Engineer: The target is a bacterial DUF1488 domain-containing protein: MDAELSGEFSVCQFFEDGSYEYVRRFVGAEEAVRAARHYTSNVAAKTGIVRRVIIVDGGDFTNFEWRYGQGVTYPVEARGRQ

The starting antibody Fv, numbered sequentially along each of its heavy (HC) and light (LC) chains, is: VH: QVQLQESGPGLVKPSETLSLTCTVSGFSVSSSIWHWVRQAPGKGLEWLGVIGFFEITAYNTPFTSRLTISVDTSKNQFSLKLSSVTAADTAVYYCARQSNSAFAHWGQGTLVTVSS VL: EIVLTQSPDFQSVTPKEKVTITCRASQSVSKYLHWYQQKPDQSPKLLIKHTSESLSGIPSRFSGSGSGTDFTLTINSLEAEDAATYYCQQAGSPPWTFGQGTKLEIK

Predicted complex (target, then binder):
């Protein structure tokens, strides 16, 4: 039975070796933001086991990016990071 | 269905601040990524800036010192303030919702004229 | 900043003919190139997203193609209602930018 996907956002984490996993797939924005907050502040993120966390829409377009050691890296303009 | 509606003064004096609000209905303002785009009379489309998740903003380079985009979740609105305006800021201003990287939903636009 | 250059700036066309509009990006935008139609006194309307993806409610005569830096919007069998200005837009890298526009008129 095909379950209908109800949201447009997915959250993906990337490990040092380039492997990745989706921690949420096609969820609403509120759930995506909660997941991104968790996965950028947990032990794996603080220790560098996780190197990158993104929120994508449509399954592939990046709307938010965090990188270990750098913080939030997308979107980035001189003033947009305040 | 998602609807966006720009509102604000149609006439602004030079050197003052242009202030516009986009009211969102049919969708939560906290649940998407929102843009402002403008079009001077007879000219093309110019992207101004975006406000996204965590209220993170990015602004087009010419506007980084004058533009502020913000969200008011209690009113389901997001807003634009452009300071120190001149006649060159006369344009139709659009708000838009981003979906799958594209601007799928647009407001109807509001003309703002900068004149003494 | 990625500059998008459209060609032509203006074209007068006969109904039922095929129309091709090109958009060239100064750097690769991957597939994140979108096309909009804007009729006088109206908001832009999304026609094609991600280079070639069709949208519900858009006539099948509109199609997109290309990759990376070179993109094309095609209107097969132009209709009178297609008289408008067409813009390409990239979302591959901030700042988001638009092409200068291509105005189509009916002969």
């Amino acid at each position: 039975m095909d379950a209908e996907l109800s949201g447009e956002f997915s959250v993906c984490q990337f490990f040092e070796d380039g492997s990745y996993e989706y921690v949420r797939r096609f969820v609403g924005a509120e759930e995506a933001v909660r997941a991104a907050r968790h996965y950028t502040s947990n032990v794996a993120a603080k220790t560098g086991i996780v190197r990158r966390v993104i929120i994508v829409d449509g399954g592939d377009f990046t709307n938010f990016e965090w990188r270990y050691g750098q913080g939030v890296t997308y979107p980035v303009e001189a003033r947009g990071r305040q | 269905q998602v609807q966006l509606q720009e509102s604000g003064p149609g006439l602004v004096k030079p050197s003052e601040t242009l202030s516009l609000t986009c009211t969102v209905s049919g969708f939560s303002v906290s649940s998407s990524i929102w843009h402002w785009v403008r079009q001077a009379p007879g000219k093309g489309l110019e992207w101004l800036g975006v406000i996204g998740f965590f209220e993170i903003t990015a602004y087009n380079t010419p506007f980084t010192s004058r533009l502020t985009i913000s969200v008011d979740t209690s009113k389901n609105q997001f807003s634009l303030k452009l300071s120190s305006v001149t006649a060159a800021d006369t344009a139709v201003y659009y708000c838009a919702r981003q979906s799958n990287s594209a601007f799928a939903h647009w407001g109807q636009g509001t003309l703002v004229t900068v004149s003494s | 900043e990625i500059v998008l250059t459209q060609s032509p700036d203006f074209q007068s066309v006969t109904p039922k003919e095929k129309v091709t509009i090109t958009c060239r990006a100064s750097q690769s935008v991957s597939k994140y190139l979108h096309w909009y139609q804007q009729k006088p006194d109206q908001s832009p309307k999304l026609l094609i997203k991600h280079t070639s993806e069709s949208l519900s409610g858009i006539p099948s005569r509109f199609s997109g193609s290309g990759s990376g830096t070179d993109f094309t919007l095609t209107i097969n069998s132009l209709e009178a209602e297609d008289a408008a200005t067409y813009y390409c837009q990239q979302a591959g890298s901030p700042p988001w930018t638009f092409g200068q526009g291509t105005k189509l008129e009916i002969k």

Analyst: All structures and binding effects here are model predictions, and experiments might show otherwise.

Engineer: What's the binding outcome of LC Y32W?

Analyst: A large predicted improvement. In CDR-L1, the tyrosine packs against target F61 and hydrogen-bonds to the backbone of target D60. Tryptophan gives up that bond but lies against both loop residues, so its broader ring probably more than repays the loss. This mutant becomes the parent.

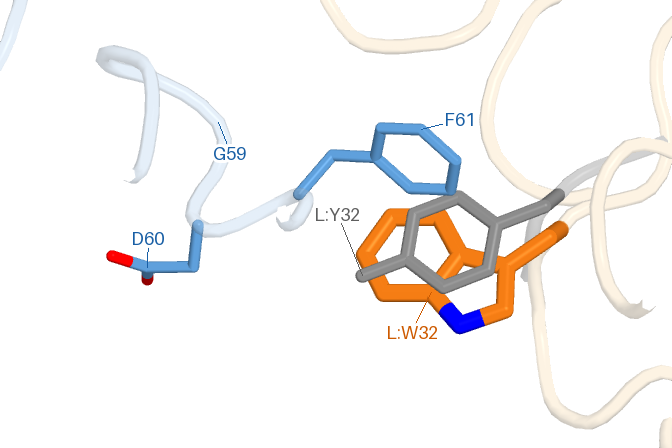
LC Y32W is shown beside target G59, D60 and F61, with the old side chain gray, the new one orange and target residues blue. Here and below, any dashes link polar atoms that lie close in one sampled model; the text counts only contacts that most of the models share.

Engineer: In which direction does LC W32F shift affinity?

Analyst: Downward; predicted affinity drops. Phenylalanine keeps target F61 but loses D60, and new contacts from LC K31 and LC H50 to target G59 don't compensate. Aromatic character alone seems insufficient here, and the reach of the double ring appears to matter. The parent keeps tryptophan.

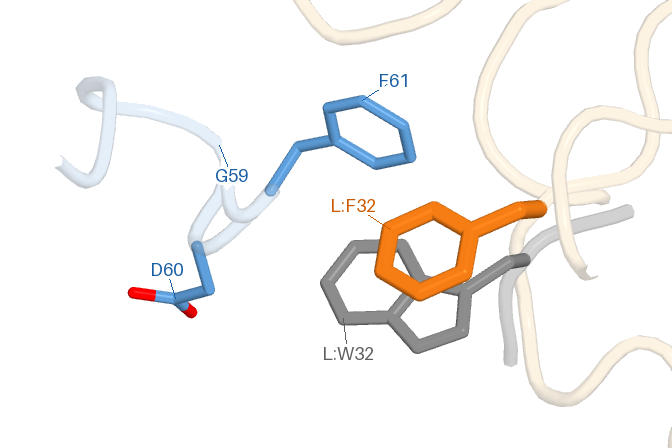
LC W32F is shown with target G59, D60 and F61.

Engineer: Should HC N100R, HC S101Y and LC A91L go into affinity maturation together?

Analyst: No; they are predicted to undermine binding severely. In the parent, HC N100 in CDR-H3 skims target E8 and the D57–G59 loop, while the small HC S101 and LC A91 both sit against target F61. The mutant can't be placed reliably on the target, so its contacts are unknown. Three larger side chains may crowd this area, but none can be singled out.

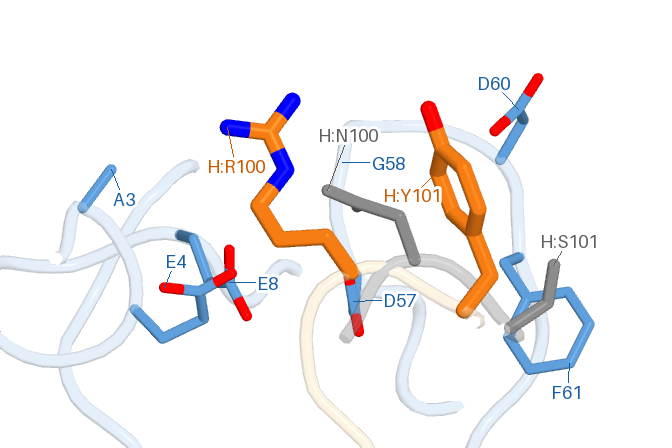
HC N100R and HC S101Y are shown with target residues including E8, D57, D60 and F61.

Engineer: Is HC S28I bad news for binding?

Analyst: Neither good nor bad, by prediction. Neither serine nor isoleucine makes a lasting target contact from this CDR-H1 position, so the added hydrophobic surface presumably has nothing to rest on. The parent stays as it is.

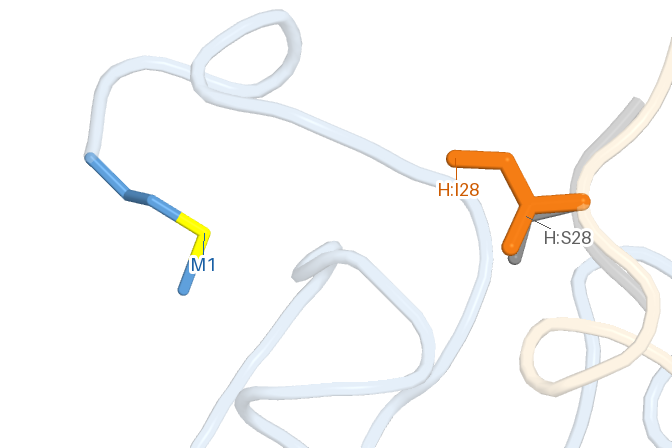
HC S28I is shown with target M1.

Engineer: What's the outcome of HC S101I alone?

Analyst: A large reduction in predicted binding. Serine fits against target F61, whereas the isoleucine mutant has no dependable bound arrangement. The likely reading is that a bulky, nonpolar side chain doesn't suit this spot. Serine stays.

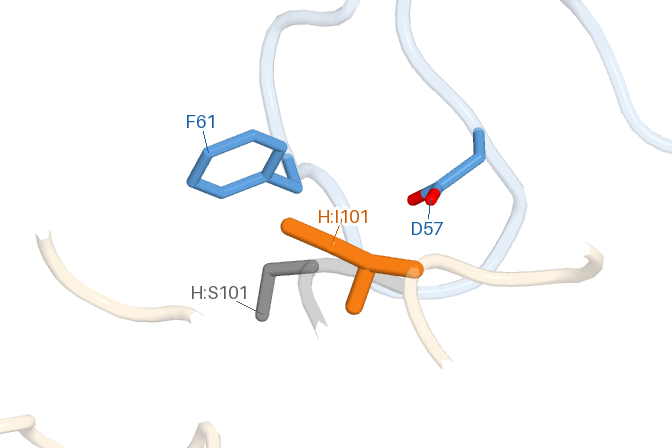
HC S101I is shown with target D57 and F61.

Engineer: Which way do HC S31N, HC N100D and LC P94L together move affinity?

Analyst: Upward; predicted affinity rises sharply. HC S31 only grazes target A29, but the longer asparagine packs against E30 in the target's helix and hydrogen-bonds to its backbone. Neighboring HC S30 also gains a hydrogen bond and packing there. HC D100 turns a glancing approach into a hydrogen bond with the target G59 backbone, though it brings negative charge near target E8 and D57. In CDR-L3, leucine contacts target Y74 and P75, where proline meets Y74 and V76.

Elsewhere, LC W32 adds target G59 and LC W96 loses target Y74. The gain belongs to the set, and all three changes enter the parent.

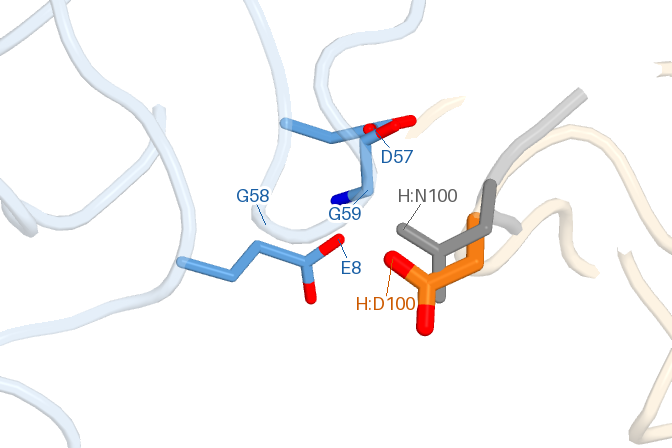
HC N100D is shown with target E8, D57, G58 and G59.

Engineer: Should the reversions HC N31S, LC W32Y and LC L94P go forward?

Analyst: No; they are expected to weaken binding greatly. The antibody shifts, and HC positions 30 and 31 lose their hold on target E30. LC Y32 keeps only target F61, and LC P94 has no stable contact in place of leucine's with target Y74 and P75. HC T64 gains packing against target R79, but three patches deteriorate at once, so their shares of the loss are unclear. The parent stands.

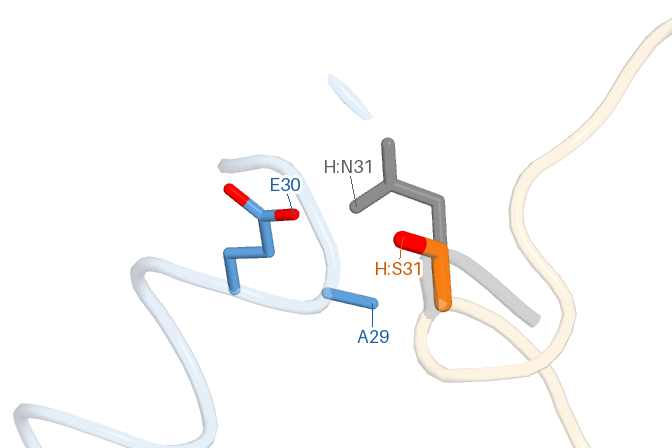
HC N31S is shown with target A29 and E30.

Engineer: Is LC S30K bad news?

Analyst: No, nor good news; predicted binding is about the same. Neither residue engages the target consistently from this part of CDR-L1. The target has many acidic residues, but a positive charge without a partner seems to add little. It isn't kept.

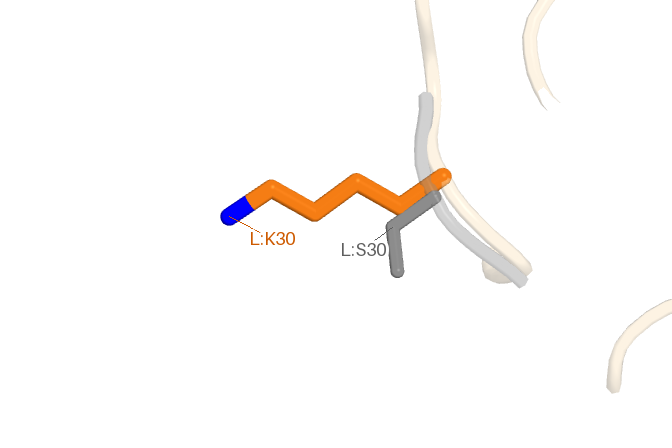
LC S30K is shown with no target residue near enough to draw.

Engineer: What does HC E55Y do to binding?

Analyst: No meaningful shift is predicted. The CDR-H2 glutamate only brushes target R81, and tyrosine finds no steady partner. The antibody repositions and HC N31 picks up target A29, with no evident benefit. Glutamate remains.

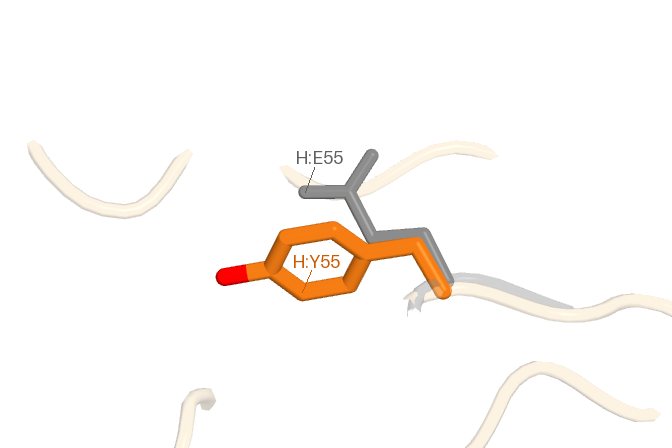
HC E55Y is shown with no target residue within drawing range.

Engineer: Predict the direction in which HC S101T shifts affinity.

Analyst: Neither direction; computed affinity is about unchanged. Threonine keeps serine's packing against target F61. As the antibody shifts, HC Y59, T64 and L67 gain contacts with target R79, while packing is lost between HC N31 and target E30, HC I56 and target V72, and LC A91 and target F61.

Threonine branches like isoleucine, so its smaller size or its hydroxyl probably explains why it is tolerated. The parent retains serine.

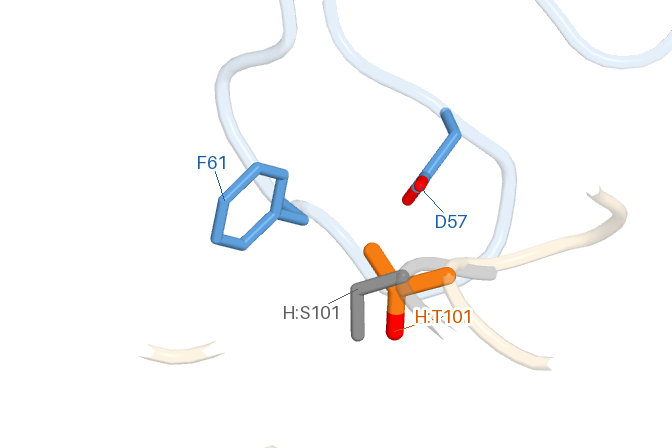
HC S101T is shown with target D57 and F61.

Engineer: Should HC S30D, HC D100N and LC L94F be included?

Analyst: No; together they lower predicted binding. Aspartate at HC 30 loses serine's hydrogen bond and packing with target E30, plausibly through charge repulsion. The other two look harmless by their contacts: HC N100 keeps the bond to the target G59 backbone without the like charge, and LC F94 adds target E77 to Y74 and P75. That makes HC S30D the suspect, though it isn't isolated. None is carried forward.

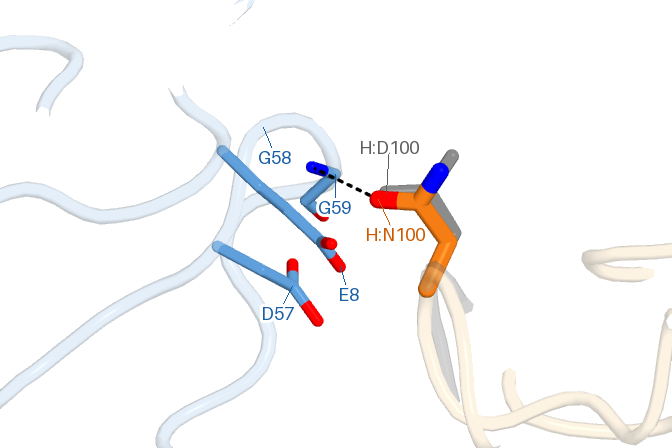
HC D100N is shown with target E8, D57, G58 and G59.

Engineer: Is HC S99H bad news for binding?

Analyst: No, it's good news; predicted binding improves. This CDR-H3 serine hardly reaches target E8, while histidine both hydrogen-bonds to it and packs against it. A longer side chain with a hydrogen-bond donor appears to bridge the gap to the glutamate. This mutant is the new parent.

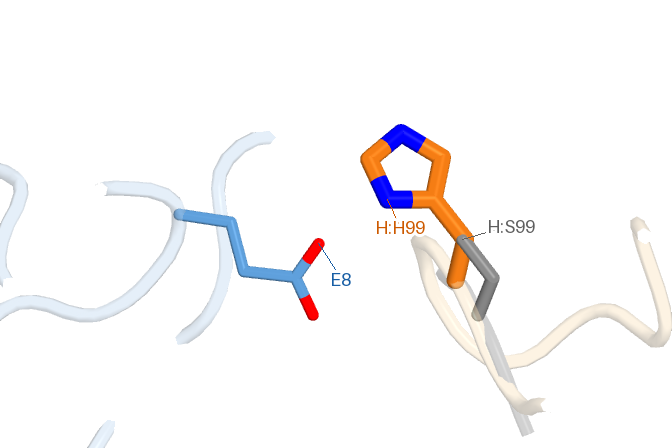
HC S99H is shown with target E8.

Engineer: What's the binding outcome of HC S30I?

Analyst: No appreciable difference in the prediction. Isoleucine loses the hydrogen bond to target E30 but still rests against it, which suggests the bond is dispensable as long as packing remains. Serine is retained.

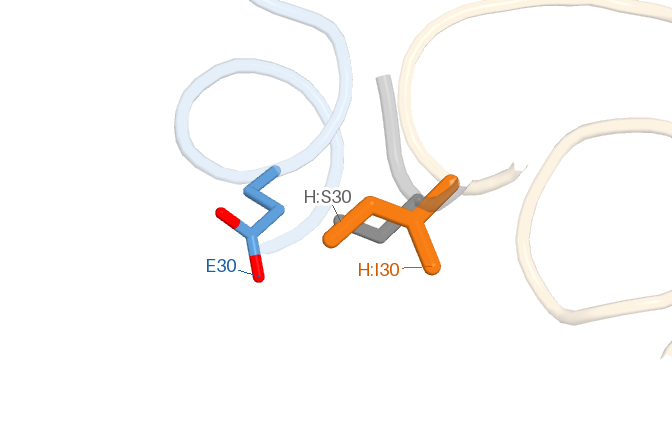
HC S30I is shown with target E30.

Engineer: Where do HC F53L, HC F54G and HC S101G take affinity?

Analyst: Downward; predicted affinity falls steeply. In CDR-H2, HC F53 covers target F9, A29, V33, I55, N63 and F64, a mostly hydrophobic patch spanning helix and strands. Leucine keeps only F9, A29 and I55. HC F54 lies against target V33, A36, R37 and F64, whereas glycine scarcely meets V33. Glycine at HC 101 loses packing with target F61 and a backbone hydrogen bond to target D57.

The CDR-H1 bonds to target E30 also go. LC K31 gains a salt bridge to target D60, and HC D100 gains a backbone bond to target D57 while nearing the like charge of target D60. Lost aromatic packing is a plausible cause, but the changes aren't separated. The parent is kept.

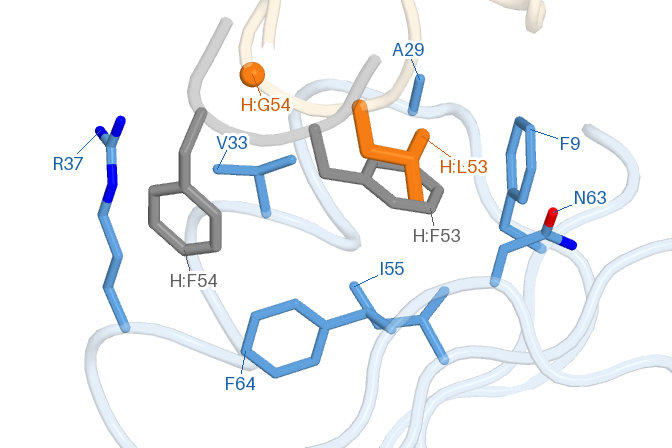
HC F53L and HC F54G are shown with target F9, A29, V33, R37, I55, N63 and F64.

Engineer: Should HC I56H go into affinity maturation?

Analyst: No; it is predicted to weaken binding. This CDR-H2 isoleucine sits against target P75, while histidine only skirts target P75 and R81. The proline's nonpolar ring probably prefers an aliphatic neighbor, and isoleucine stays.

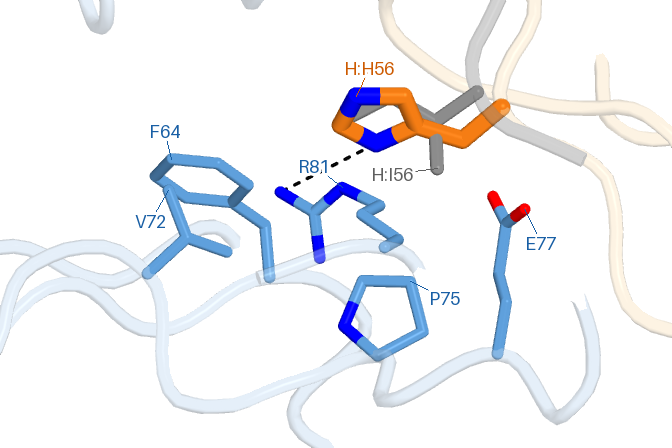
HC I56H is shown with target F64, V72, P75, E77 and R81.

Engineer: Which design is best overall?

Analyst: The one carrying HC S31N, HC S99H, HC N100D, LC Y32W and LC P94L. It has a confidently modelled interface and is predicted to bind far better than the start: VH: QVQLQESGPGLVKPSETLSLTCTVSGFSVSNSIWHWVRQAPGKGLEWLGVIGFFEITAYNTPFTSRLTISVDTSKNQFSLKLSSVTAADTAVYYCARQHDSAFAHWGQGTLVTVSS VL: EIVLTQSPDFQSVTPKEKVTITCRASQSVSKWLHWYQQKPDQSPKLLIKHTSESLSGIPSRFSGSGSGTDFTLTINSLEAEDAATYYCQQAGSLPWTFGQGTKLEIK

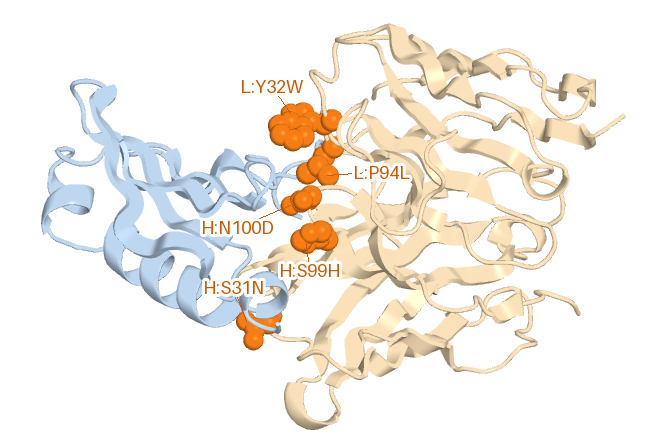
The whole final complex is shown with the target pale blue, the binder pale orange and side chains that differ from the start as orange spheres.

Engineer: What does this target want from a binder?

Analyst: The predictions favor large aromatics in two places: LC W32 across the target's G59–F61 loop, and HC F53 and F54 on the hydrophobic patch around target V33 and F64. They favor hydrogen-bonding or positive partners for target E8, supplied by HC H99 and R97, along with a small hydroxyl residue at HC 101 and a nonpolar one at HC 56. HC N31, HC D100 and LC L94 are favored as a set, reaching the target's E30 backbone, G59 backbone and Y74–P75 surface, respectively.

They disfavor a smaller ring at LC 32, isoleucine at HC 101 and histidine at HC 56. Trimming the CDR-H2 aromatics, crowding target F61 or placing an acid beside target E30 also looks risky, though that evidence comes from combined changes. The changes at HC 28, HC 55 and LC 30, which make little or no contact, offer no predicted gain.